A patch that mixes oily and charged side chains poses a double problem: a binder has to cover the oily ones without stripping water from charges it cannot pair. Here the patch is a largely helical face of a RelE/StbE family mRNA interferase toxin, from a type II toxin-antitoxin system of Pseudobdellovibrionaceae, and the binder is a nanobody.

Target: MWDVFEKKSAVKNIDKLPPSILEKYEFWKSVVQVSGTEGLKAFSGFKDHALKGEWKGFRSSYLNDAFRVIYQIERNEVRIFVIDVNHHDYRRK

Starting nanobody: QVQLVESGGGLVQAGGSLRLSCAASGSISSINLLGWYRQAPGKQRELVAAITRGGYPMYADSVKGRFTLSRDNAKNTVYLQMNSLKPEDTAVYYCNVLSPSVYWGQGTQVTVSS

The predicted pose of the binder on its target:
């Protein structure tokens, strides 16, 4: 069993999610809790991938075309840290 | 506090169908995820299909279009209809309920012969 931890800023964004996106996030969390990030490979729609550049060391999964889960894997422990669940909007920098 | 009993496994020829059942007892009204996992010998456990609290079913890529998850609220039972079965579907299938605590059944063997 994997532990999923949500940063405070991520919790605020999760509280604002549209209902259908929140359900996909809950599904994503459950896959990771039981099967880790390897479990996400069974669902190509998540398009789970490593990030580059300034986000090196982080990963992203799609909840839909507009929303992403940004997270990292805690080294030496079976833990996932959700950094953000947010609208994919490059203007938000 | 929640008990899960899987049934419906067995031996079937490739191309055939099976219907797995998972009867739940206890308080399951707050379930965040209700679904089926499977594990073949020497492989990692993988999610097959699940339904969220809002009733949206999701399926692994490998079973999409062949497996259908449904629910009978009167019996507190979920069903996995497995059609067009392949030898690759051979595994122990586990029902899983996520609520305040994670609950697993004991599993039911599905064997698909060529």
């Amino acid at each position: 069993m994997w532990d999923v931890f949500e940063k405070k800023s991520a919790v605020k964004n999760i509280d604002k999610l549209p209902p259908s996106i929140l359900e996909k996030y809950e599904f994503w969390k459950s896959v990771v809790q039981v099967s880790g990030t390897e479990g996400l490979k069974a669902f190509s729609g998540f398009k789970d991938h490593a990030l580059k550049g300034e986000w090196k060391g982080f990963r992203s999964s799609y909840l839909n075309d507009a929303f992403r889960v940004i997270y990292q894997i805690e080294r030496n422990e079976v833990r996932i840290f959700v950094i953000d669940v947010n609208h994919h909007d490059y203007r938000r920098k | 506090q929640v008990q899960l009993v899987e049934s419906g496994g067995g031996l079937v020829q490739a191309g055939g169908s099976l219907r797995l059942s998972c009867a739940a007892s206890g308080s399951i009204s707050s379930i965040n995820l209700l679904g089926w996992y499977r594990q073949a010998p020497g492989k990692q456990r993988e999610l097959v299909a699940a339904i969220t609290r809002g009733g949206y079913p999701m399926y692994a890529d490998s079973v999409k279009g062949r497996f259908t998850l449904s629910r009978d609220n009167a019996k507190n039972t979920v069903y996995l209809q497995m059609n067009s079965l392949k030898p690759e579907d051979t595994a122990v299938y586990y029902c899983n309920v996520l609520s305040p605590s994670v609950y697993w059944g004991q599993g039911t063997q599905v064997t698909v012969s060529s």

Residues are numbered sequentially along each chain, not by an antibody scheme. All structures are computed, and each effect on binding is a prediction model's judgment of the interface, not a measurement.

At the start, the nanobody's Leu33, Leu47, Ala50 and Met58 surround the target's Phe27. Its CDR2 hydrogen bonds to the target's Glu23, while CDR3 touches Met1 and Ser30. The framework meets the target's Val34 and the stretch from Ala42 to Ser44. Every mutation below is made in the nanobody, on the running best.

## Round 1: Gly54Thr

Gly54Thr, in CDR2, leaves predicted binding about the same. Glycine hydrogen bonds to the target's Glu23 through its backbone, and threonine also makes a hydrogen bond there. Trading one polar contact for another seems to add little, and the starting design stays the running best.

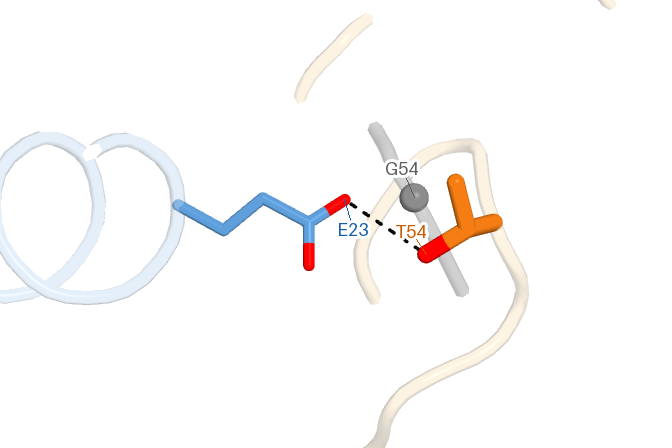
Gly54Thr beside the target's Glu23, with the old side chain in gray, the new one in orange and target residues in blue. The close-ups each come from a single predicted structure, whose polar contacts are dashed; the description keeps to bonds found in a majority of the models.

## Round 2: Tyr56Thr and Leu98Val

Tyr56Thr in CDR2 and Leu98Val in CDR3 together make no clear difference in silico. Position 56 only grazes the target's Glu23 with either side chain. The shorter valine draws back from the target's Ser30, while the nanobody's Val102 picks up the target's Gln33, which may compensate. Neither mutation is kept.

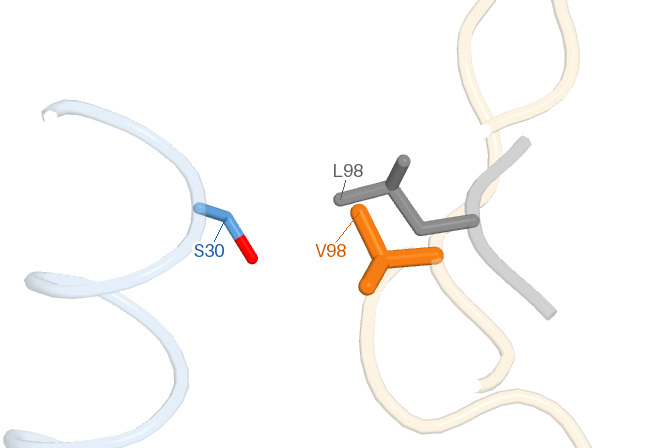
Leu98Val and the target's Ser30.

## Round 3: Leu33Phe, Met58Asp and Leu98Asp

With Leu33Phe in CDR1, Met58Asp in CDR2 and Leu98Asp in CDR3, the nanobody is predicted to bind worse. Leu33 and Met58 originally lie against the target's Phe27, and Leu98 against its Ser30. The variant has no reliable placement, so its new contacts are unknown. Added bulk or charge could disturb this packing, but the cause cannot be singled out. All three are dropped.

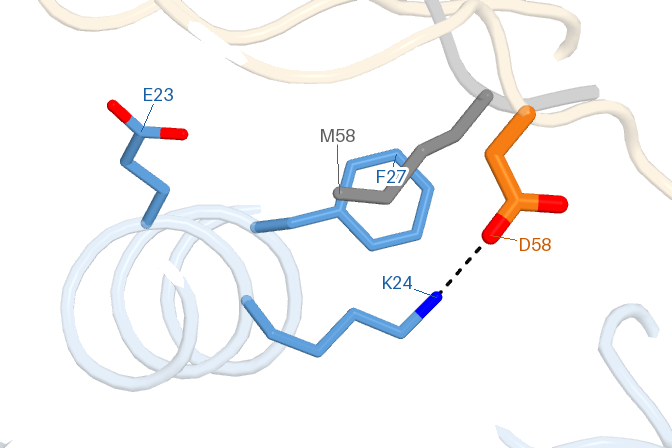
Met58Asp with the target's Glu23, Lys24 and Phe27.

## Round 4: Leu33Gln and Met58Val

Leu33Gln with Met58Val underperforms in silico. Both positions flank the target's Phe27, and after the change the model cannot settle on a bound arrangement. Glutamine is more polar than leucine, and valine is shorter than methionine and branches near the backbone, so either might cover the ring less well. The pair is discarded.

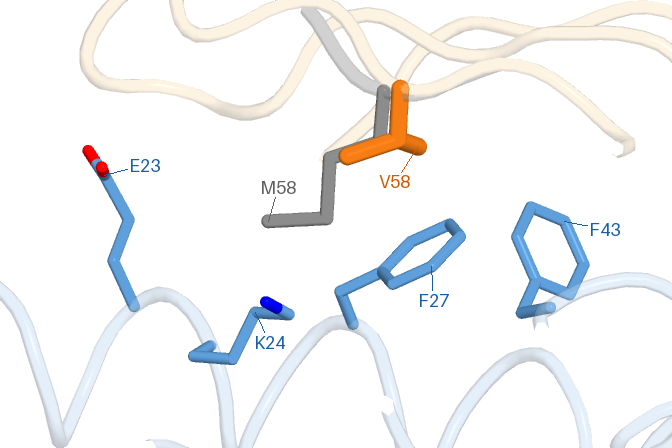
Met58Val near the target's Glu23, Lys24, Phe27 and Phe43.

## Round 5: Arg53Leu and Gly54Trp

The CDR2 pair Arg53Leu and Gly54Trp is neutral in the prediction. Arginine only brushes the target's Glu23, and leucine finds no lasting partner. Tryptophan rests against Glu23 in place of glycine's backbone hydrogen bond, and the nanobody's Thr52 loses its bond to that glutamate too. These bonds appear replaceable. The running best is unchanged.

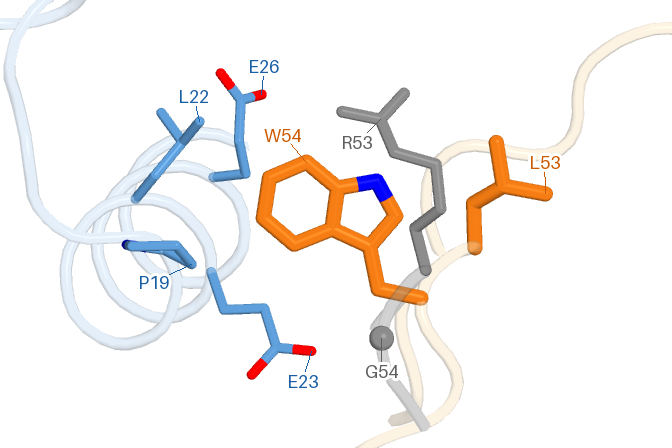
Gly54Trp and Arg53Leu with the target's Pro19, Leu22, Glu23 and Glu26.

## Round 6: Met58Gln

Met58Gln, alone in CDR2, gives a predicted gain. Like methionine, glutamine lies against the target's Phe27, but its amide also hydrogen bonds to the target's Lys24. A slender side chain with a polar tip plausibly suits this border between ring and charge.

The surroundings adjust as well. The nanobody's Thr52 trades its bond to Glu23 for contact with Phe27, while Leu47 and Ala50 ease off the ring. Its Tyr56 backbone bonds to Glu23, and its Leu98 reaches the target's Gln33. The benefit may therefore extend beyond the new Lys24 bond. This design becomes the running best.

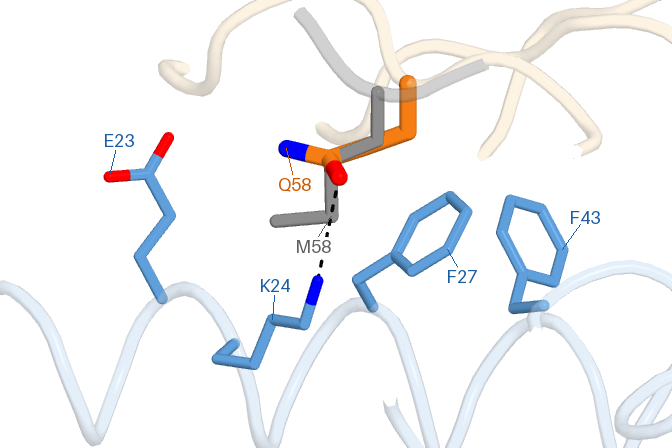
Met58Gln among the target's Glu23, Lys24, Phe27 and Phe43.

## Round 7: Gly54Tyr and Tyr56His

Predicted binding holds level with Gly54Tyr and Tyr56His, both in CDR2. Tyrosine at 54 turns a glancing contact with the target's Glu23 into closer packing, and histidine at 56 leans on Glu23 where there was a backbone hydrogen bond. Laying rings against this carboxylate seems to earn little, and neither is retained.

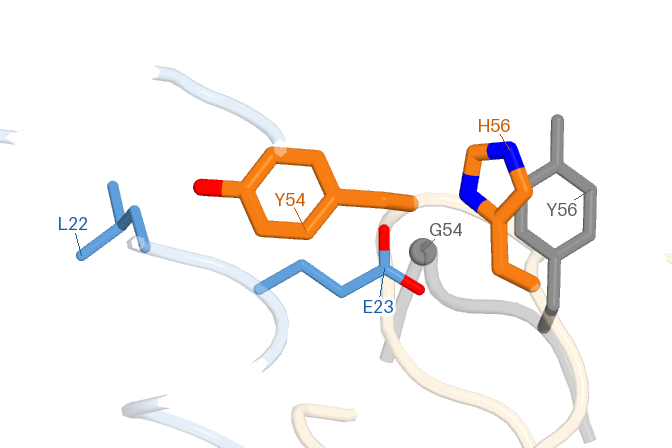
Tyr56His and Gly54Tyr beside the target's Leu22 and Glu23.

## Round 8: Val102Trp

Val102Trp, in CDR3, brings a predicted loss. Valine sits against the target's Met1 and Val34. Tryptophan keeps both and extends to the target's Ser30, but the nanobody's Leu33 and Leu98 lose their hold on that serine. Despite new contacts elsewhere, including a backbone bond from the nanobody's Arg45 to the target's Ser35, the large ring appears to displace useful neighbours. Valine stays.

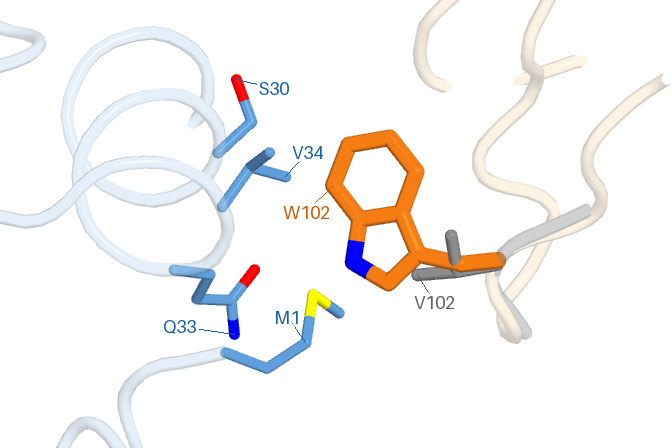
Val102Trp with the target's Met1, Ser30, Gln33 and Val34, the old binder overlaid on the new pose.

## Round 9: Ala50Ser

The single CDR2 mutation Ala50Ser is predicted to bind far worse. Alanine only just touches the target's Phe27, yet with serine no dependable complex emerges. So light a contact does not explain so large an effect. One possibility is that the added hydroxyl lands in a tight, oily space with no hydrogen bond partner. Alanine is retained.

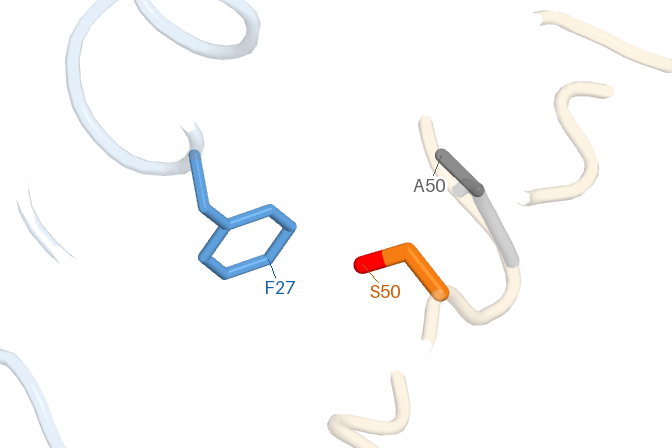
Ala50Ser next to the target's Phe27.

## Round 10: Gln58Asp, Tyr59Lys and Asn96Ile

Gln58Asp and Tyr59Lys in CDR2, with Asn96Ile in CDR3, come out even in silico. Aspartate replaces the hydrogen bond to the target's Lys24 with a salt bridge and touches Phe27 and Phe43. Position 59 still skims Phe43, while isoleucine sits more closely on the target's Val34. The nanobody's Tyr56 gives up its Glu23 bond for contact with Lys24 and Phe27.

A salt bridge must repay the cost of shedding water, which may be why it brings no evident advantage. Aspartate at 58 is tolerated in this company, so it need not have caused the loss in round 3. Nothing is carried forward.

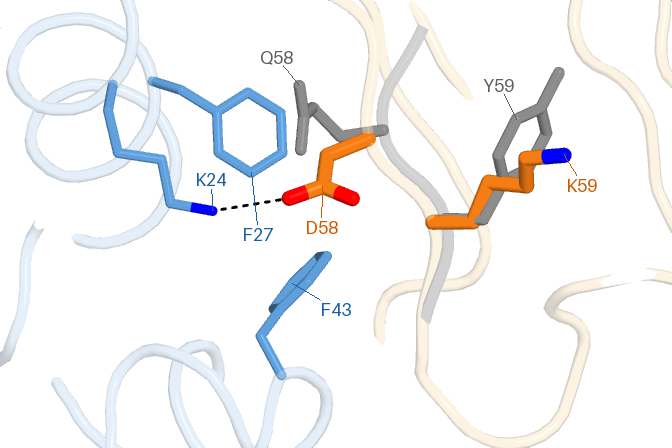
Gln58Asp and Tyr59Lys with the target's Lys24, Phe27 and Phe43.

## Round 11: Leu33His, Gln58Trp and Asn96Asp

Combining Leu33His, Gln58Trp and Asn96Asp produces a large predicted loss, with no trustworthy binding geometry. The set removes leucine's contacts with the target's Phe27 and Ser30, puts a bulky ring where glutamine bonds to Lys24, and introduces a charge near the target's oily Val34. Any of these could be responsible, and all are set aside.

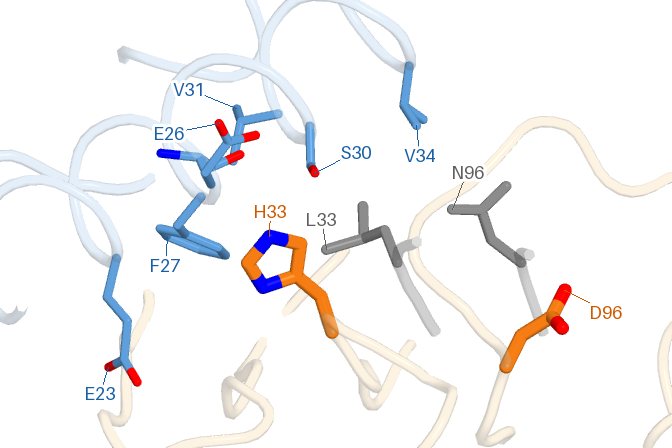
Leu33His and Asn96Asp with the target's Glu23, Glu26, Phe27, Ser30, Val31 and Val34.

## Round 12: Pro57Ala, Pro100Gly and Ser101Gly

Pro57Ala in CDR2, with Pro100Gly and Ser101Gly in CDR3, outperforms the running best in silico. Direct contacts do not account for it: position 57 has no steady partner, and 100 and 101 only graze the target's Met1, before and after.

Removing prolines and adding glycines frees the backbone, which may let other side chains settle. The nanobody's Leu33 gains the target's Val31, Ala50 returns to Phe27, and Tyr56 reaches Lys24. Meanwhile Tyr56 loses its Glu23 bond, and the framework's Asp61 and Trp104 leave the target's Phe43 and Val34, respectively. The three mutations enter the running best together, their separate shares unknown.

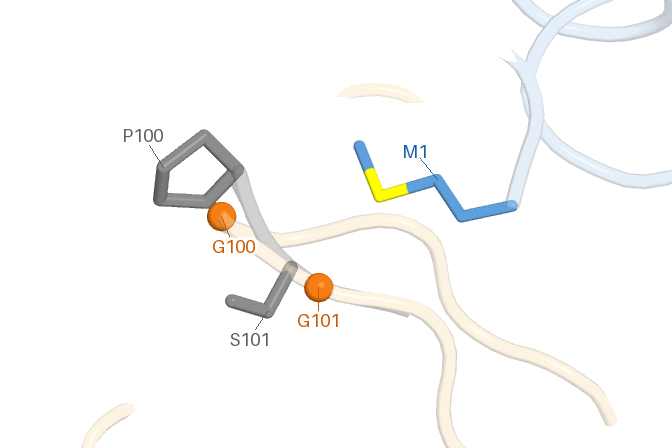
Pro100Gly and Ser101Gly near the target's Met1.

## Round 13: Tyr56Arg and Leu98Asn

A nanobody carrying Tyr56Arg and Leu98Asn is predicted to bind much worse. In the running best, Tyr56 covers the target's Glu23, Lys24 and Phe27, and Leu98 nestles among its Met1, Ser30, Gln33 and Val34. Arginine offers a salt bridge to Glu23 instead, asparagine offers a hydrogen bond to Gln33, and the binder shifts position. These narrow polar links apparently cannot replace broad packing. Both mutations are rejected.

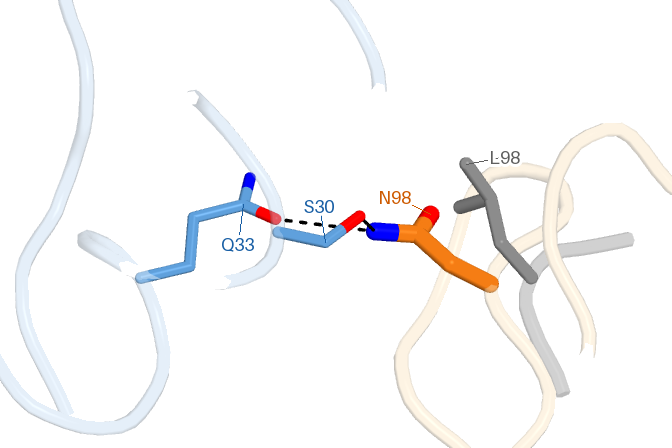
Leu98Asn with the target's Ser30 and Gln33, the old binder overlaid on the new pose.

## Round 14: Leu98Glu

Leu98Glu on its own underperforms badly in silico. Glutamate keeps none of leucine's contacts with the target's Met1, Ser30, Gln33 and Val34. The disruption spreads, as the nanobody's Leu33 leaves the target's Val31, Thr52 leaves Phe27, and Tyr37 loses a hydrogen bond to Ser35. A carboxylate probably prefers water to this partly oily niche, whereas valine, in round 2, was tolerated. Leucine remains.

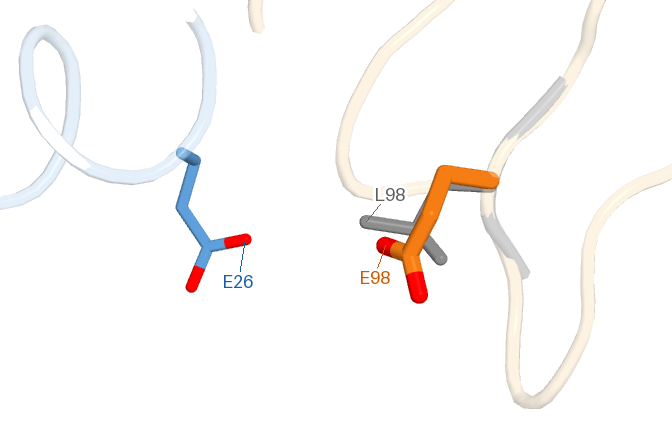
Leu98Glu and the target's Glu26, the old binder overlaid on the new pose.

## Round 15: Gln58Ile and Asn96Gln

A large predicted loss follows Gln58Ile and Asn96Gln. Gln58 by now lies against the target's Phe27 and Phe43, while Asn96 just brushes its Val34. The variant cannot be placed with any certainty. Isoleucine branches near the backbone, like the valine of round 4, and may fit poorly beside the rings, though the longer side chain at 96 could also matter. Neither is adopted.

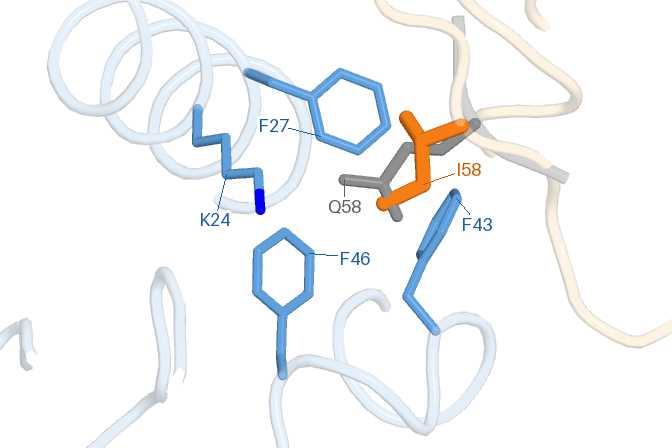
Gln58Ile with the target's Lys24, Phe27, Phe43 and Phe46.

## Round 16: Leu33Thr, Asn96Leu and Val102Leu

Leu33Thr, Asn96Leu and Val102Leu together fall far below the running best in silico. Threonine gives up leucine's contacts with the target's Phe27 and Val31 and scarcely reaches Ser30. Position 96 still only grazes the target's Val34, and leucine at 102 keeps Met1 but loses Val34. The binder moves, bringing its framework Tyr37 and Arg45 against Met1. Thinner packing along the helix is a likely cause, and the set is dropped.

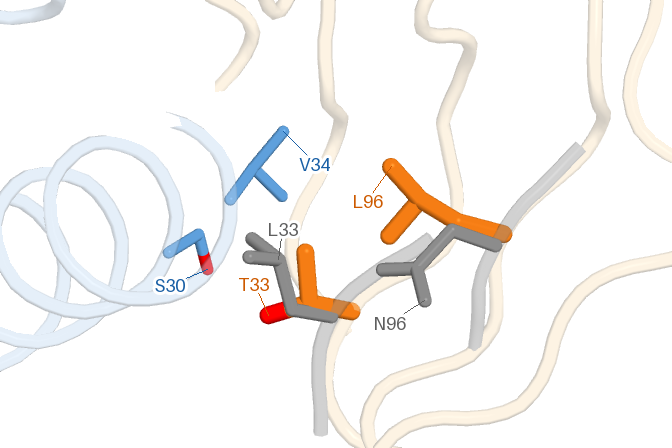
Leu33Thr and Asn96Leu with the target's Ser30 and Val34, the old binder overlaid on the new pose.

## Round 17: Leu33Asp, Gln58Tyr and Tyr59Phe

With Leu33Asp, Gln58Tyr and Tyr59Phe, predicted binding is far worse, and the model finds no convincing complex. Aspartate brings a charge to where leucine meets the target's Phe27, Ser30 and Val31, and tyrosine adds bulk where glutamine meets Phe27 and Phe43. Both seem likelier causes than removing a hydroxyl from position 59, which hardly touches Phe43. The running best stands.

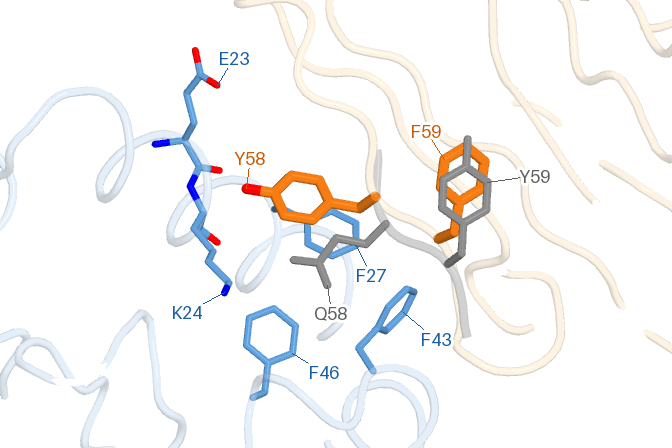
Gln58Tyr and Tyr59Phe with the target's Glu23, Lys24, Phe27, Phe43 and Phe46.

## Round 18: Leu34Thr and Ser99Ala

Leu34Thr in CDR1 and Ser99Ala in CDR3 yield a predicted gain. Neither position contacts the target steadily, before or after. Elsewhere, the nanobody's Leu47 leaves the target's Val31, and Asp61 loses its hydrogen bonds to the backbone of Ala42 and Ser44, so the contacts do not explain the result. The mutations adjoin the nanobody's Leu33 and Leu98 and might adjust how those are presented. Both join the running best.

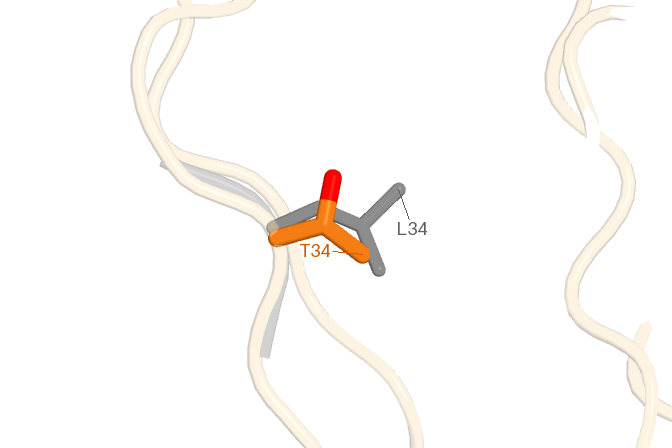
Leu34Thr, with no target residue near enough to be drawn.

## Round 19: Gln58Met and Gly100Ser

Gln58Met with Gly100Ser makes no appreciable predicted difference. Methionine keeps the target's Phe27 and Phe43 and adds Lys24 and Phe46, while position 100 still skims Met1. The Leu47 and Asp61 contacts lost in round 18 return. Glutamine no longer bonds to Lys24 in the running best, so its earlier advantage may depend on the surrounding loops. Neither mutation is kept.

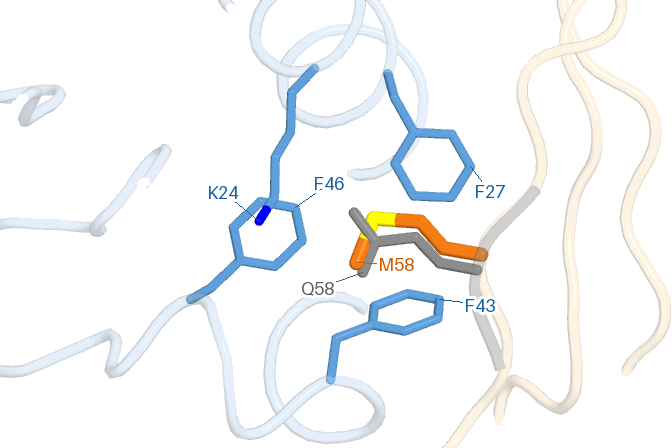
Gln58Met among the target's Lys24, Phe27, Phe43 and Phe46.

## The resulting design

The overall best comes from round 18 and carries Leu34Thr, Pro57Ala, Met58Gln, Ser99Ala, Pro100Gly and Ser101Gly. It is predicted to bind far better than the starting nanobody, with a confidently modelled interface.

Final nanobody: QVQLVESGGGLVQAGGSLRLSCAASGSISSINLTGWYRQAPGKQRELVAAITRGGYAQYADSVKGRFTLSRDNAKNTVYLQMNSLKPEDTAVYYCNVLAGGVYWGQGTQVTVSS

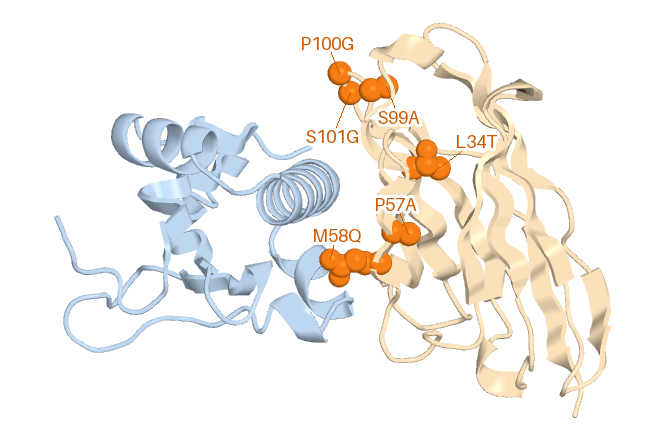
The whole final complex, with the target in pale blue, the binder in pale orange and side chains that differ from the start as orange spheres.

## What this target wants

The predictions favor close, largely nonpolar cover for the target's Phe27, supplied by the nanobody's Leu33, Ala50, Thr52, Tyr56 and Gln58. Position 50 prefers alanine even to serine. Leucine looks safest at 33, since every replacement accompanies a predicted loss, although none is tested alone. At 58, glutamine and methionine both serve, and aspartate is tolerated in one combination. Branched and aromatic residues there appear only in losing sets.

Around the target's Met1 and Val34, the predictions favor modest aliphatic side chains: leucine at the nanobody's position 98 and valine at 102. The framework completes the interface, with Leu47 against the target's Gly39, Ala42 and Phe43, Ala60 against Ala42, and Tyr37 and Asp61 hydrogen bonding to Ser35 and Ser44, respectively.

The changes to avoid are a hydroxyl at 50, a charge at 98, a large ring at 102, and trading broad packing for isolated polar bonds. Position 54, beside the target's Glu23, accepts varied side chains without benefit. Beyond the contact residues, the predictions favor small side chains in the neighbouring loop positions, which may help the existing interface fit.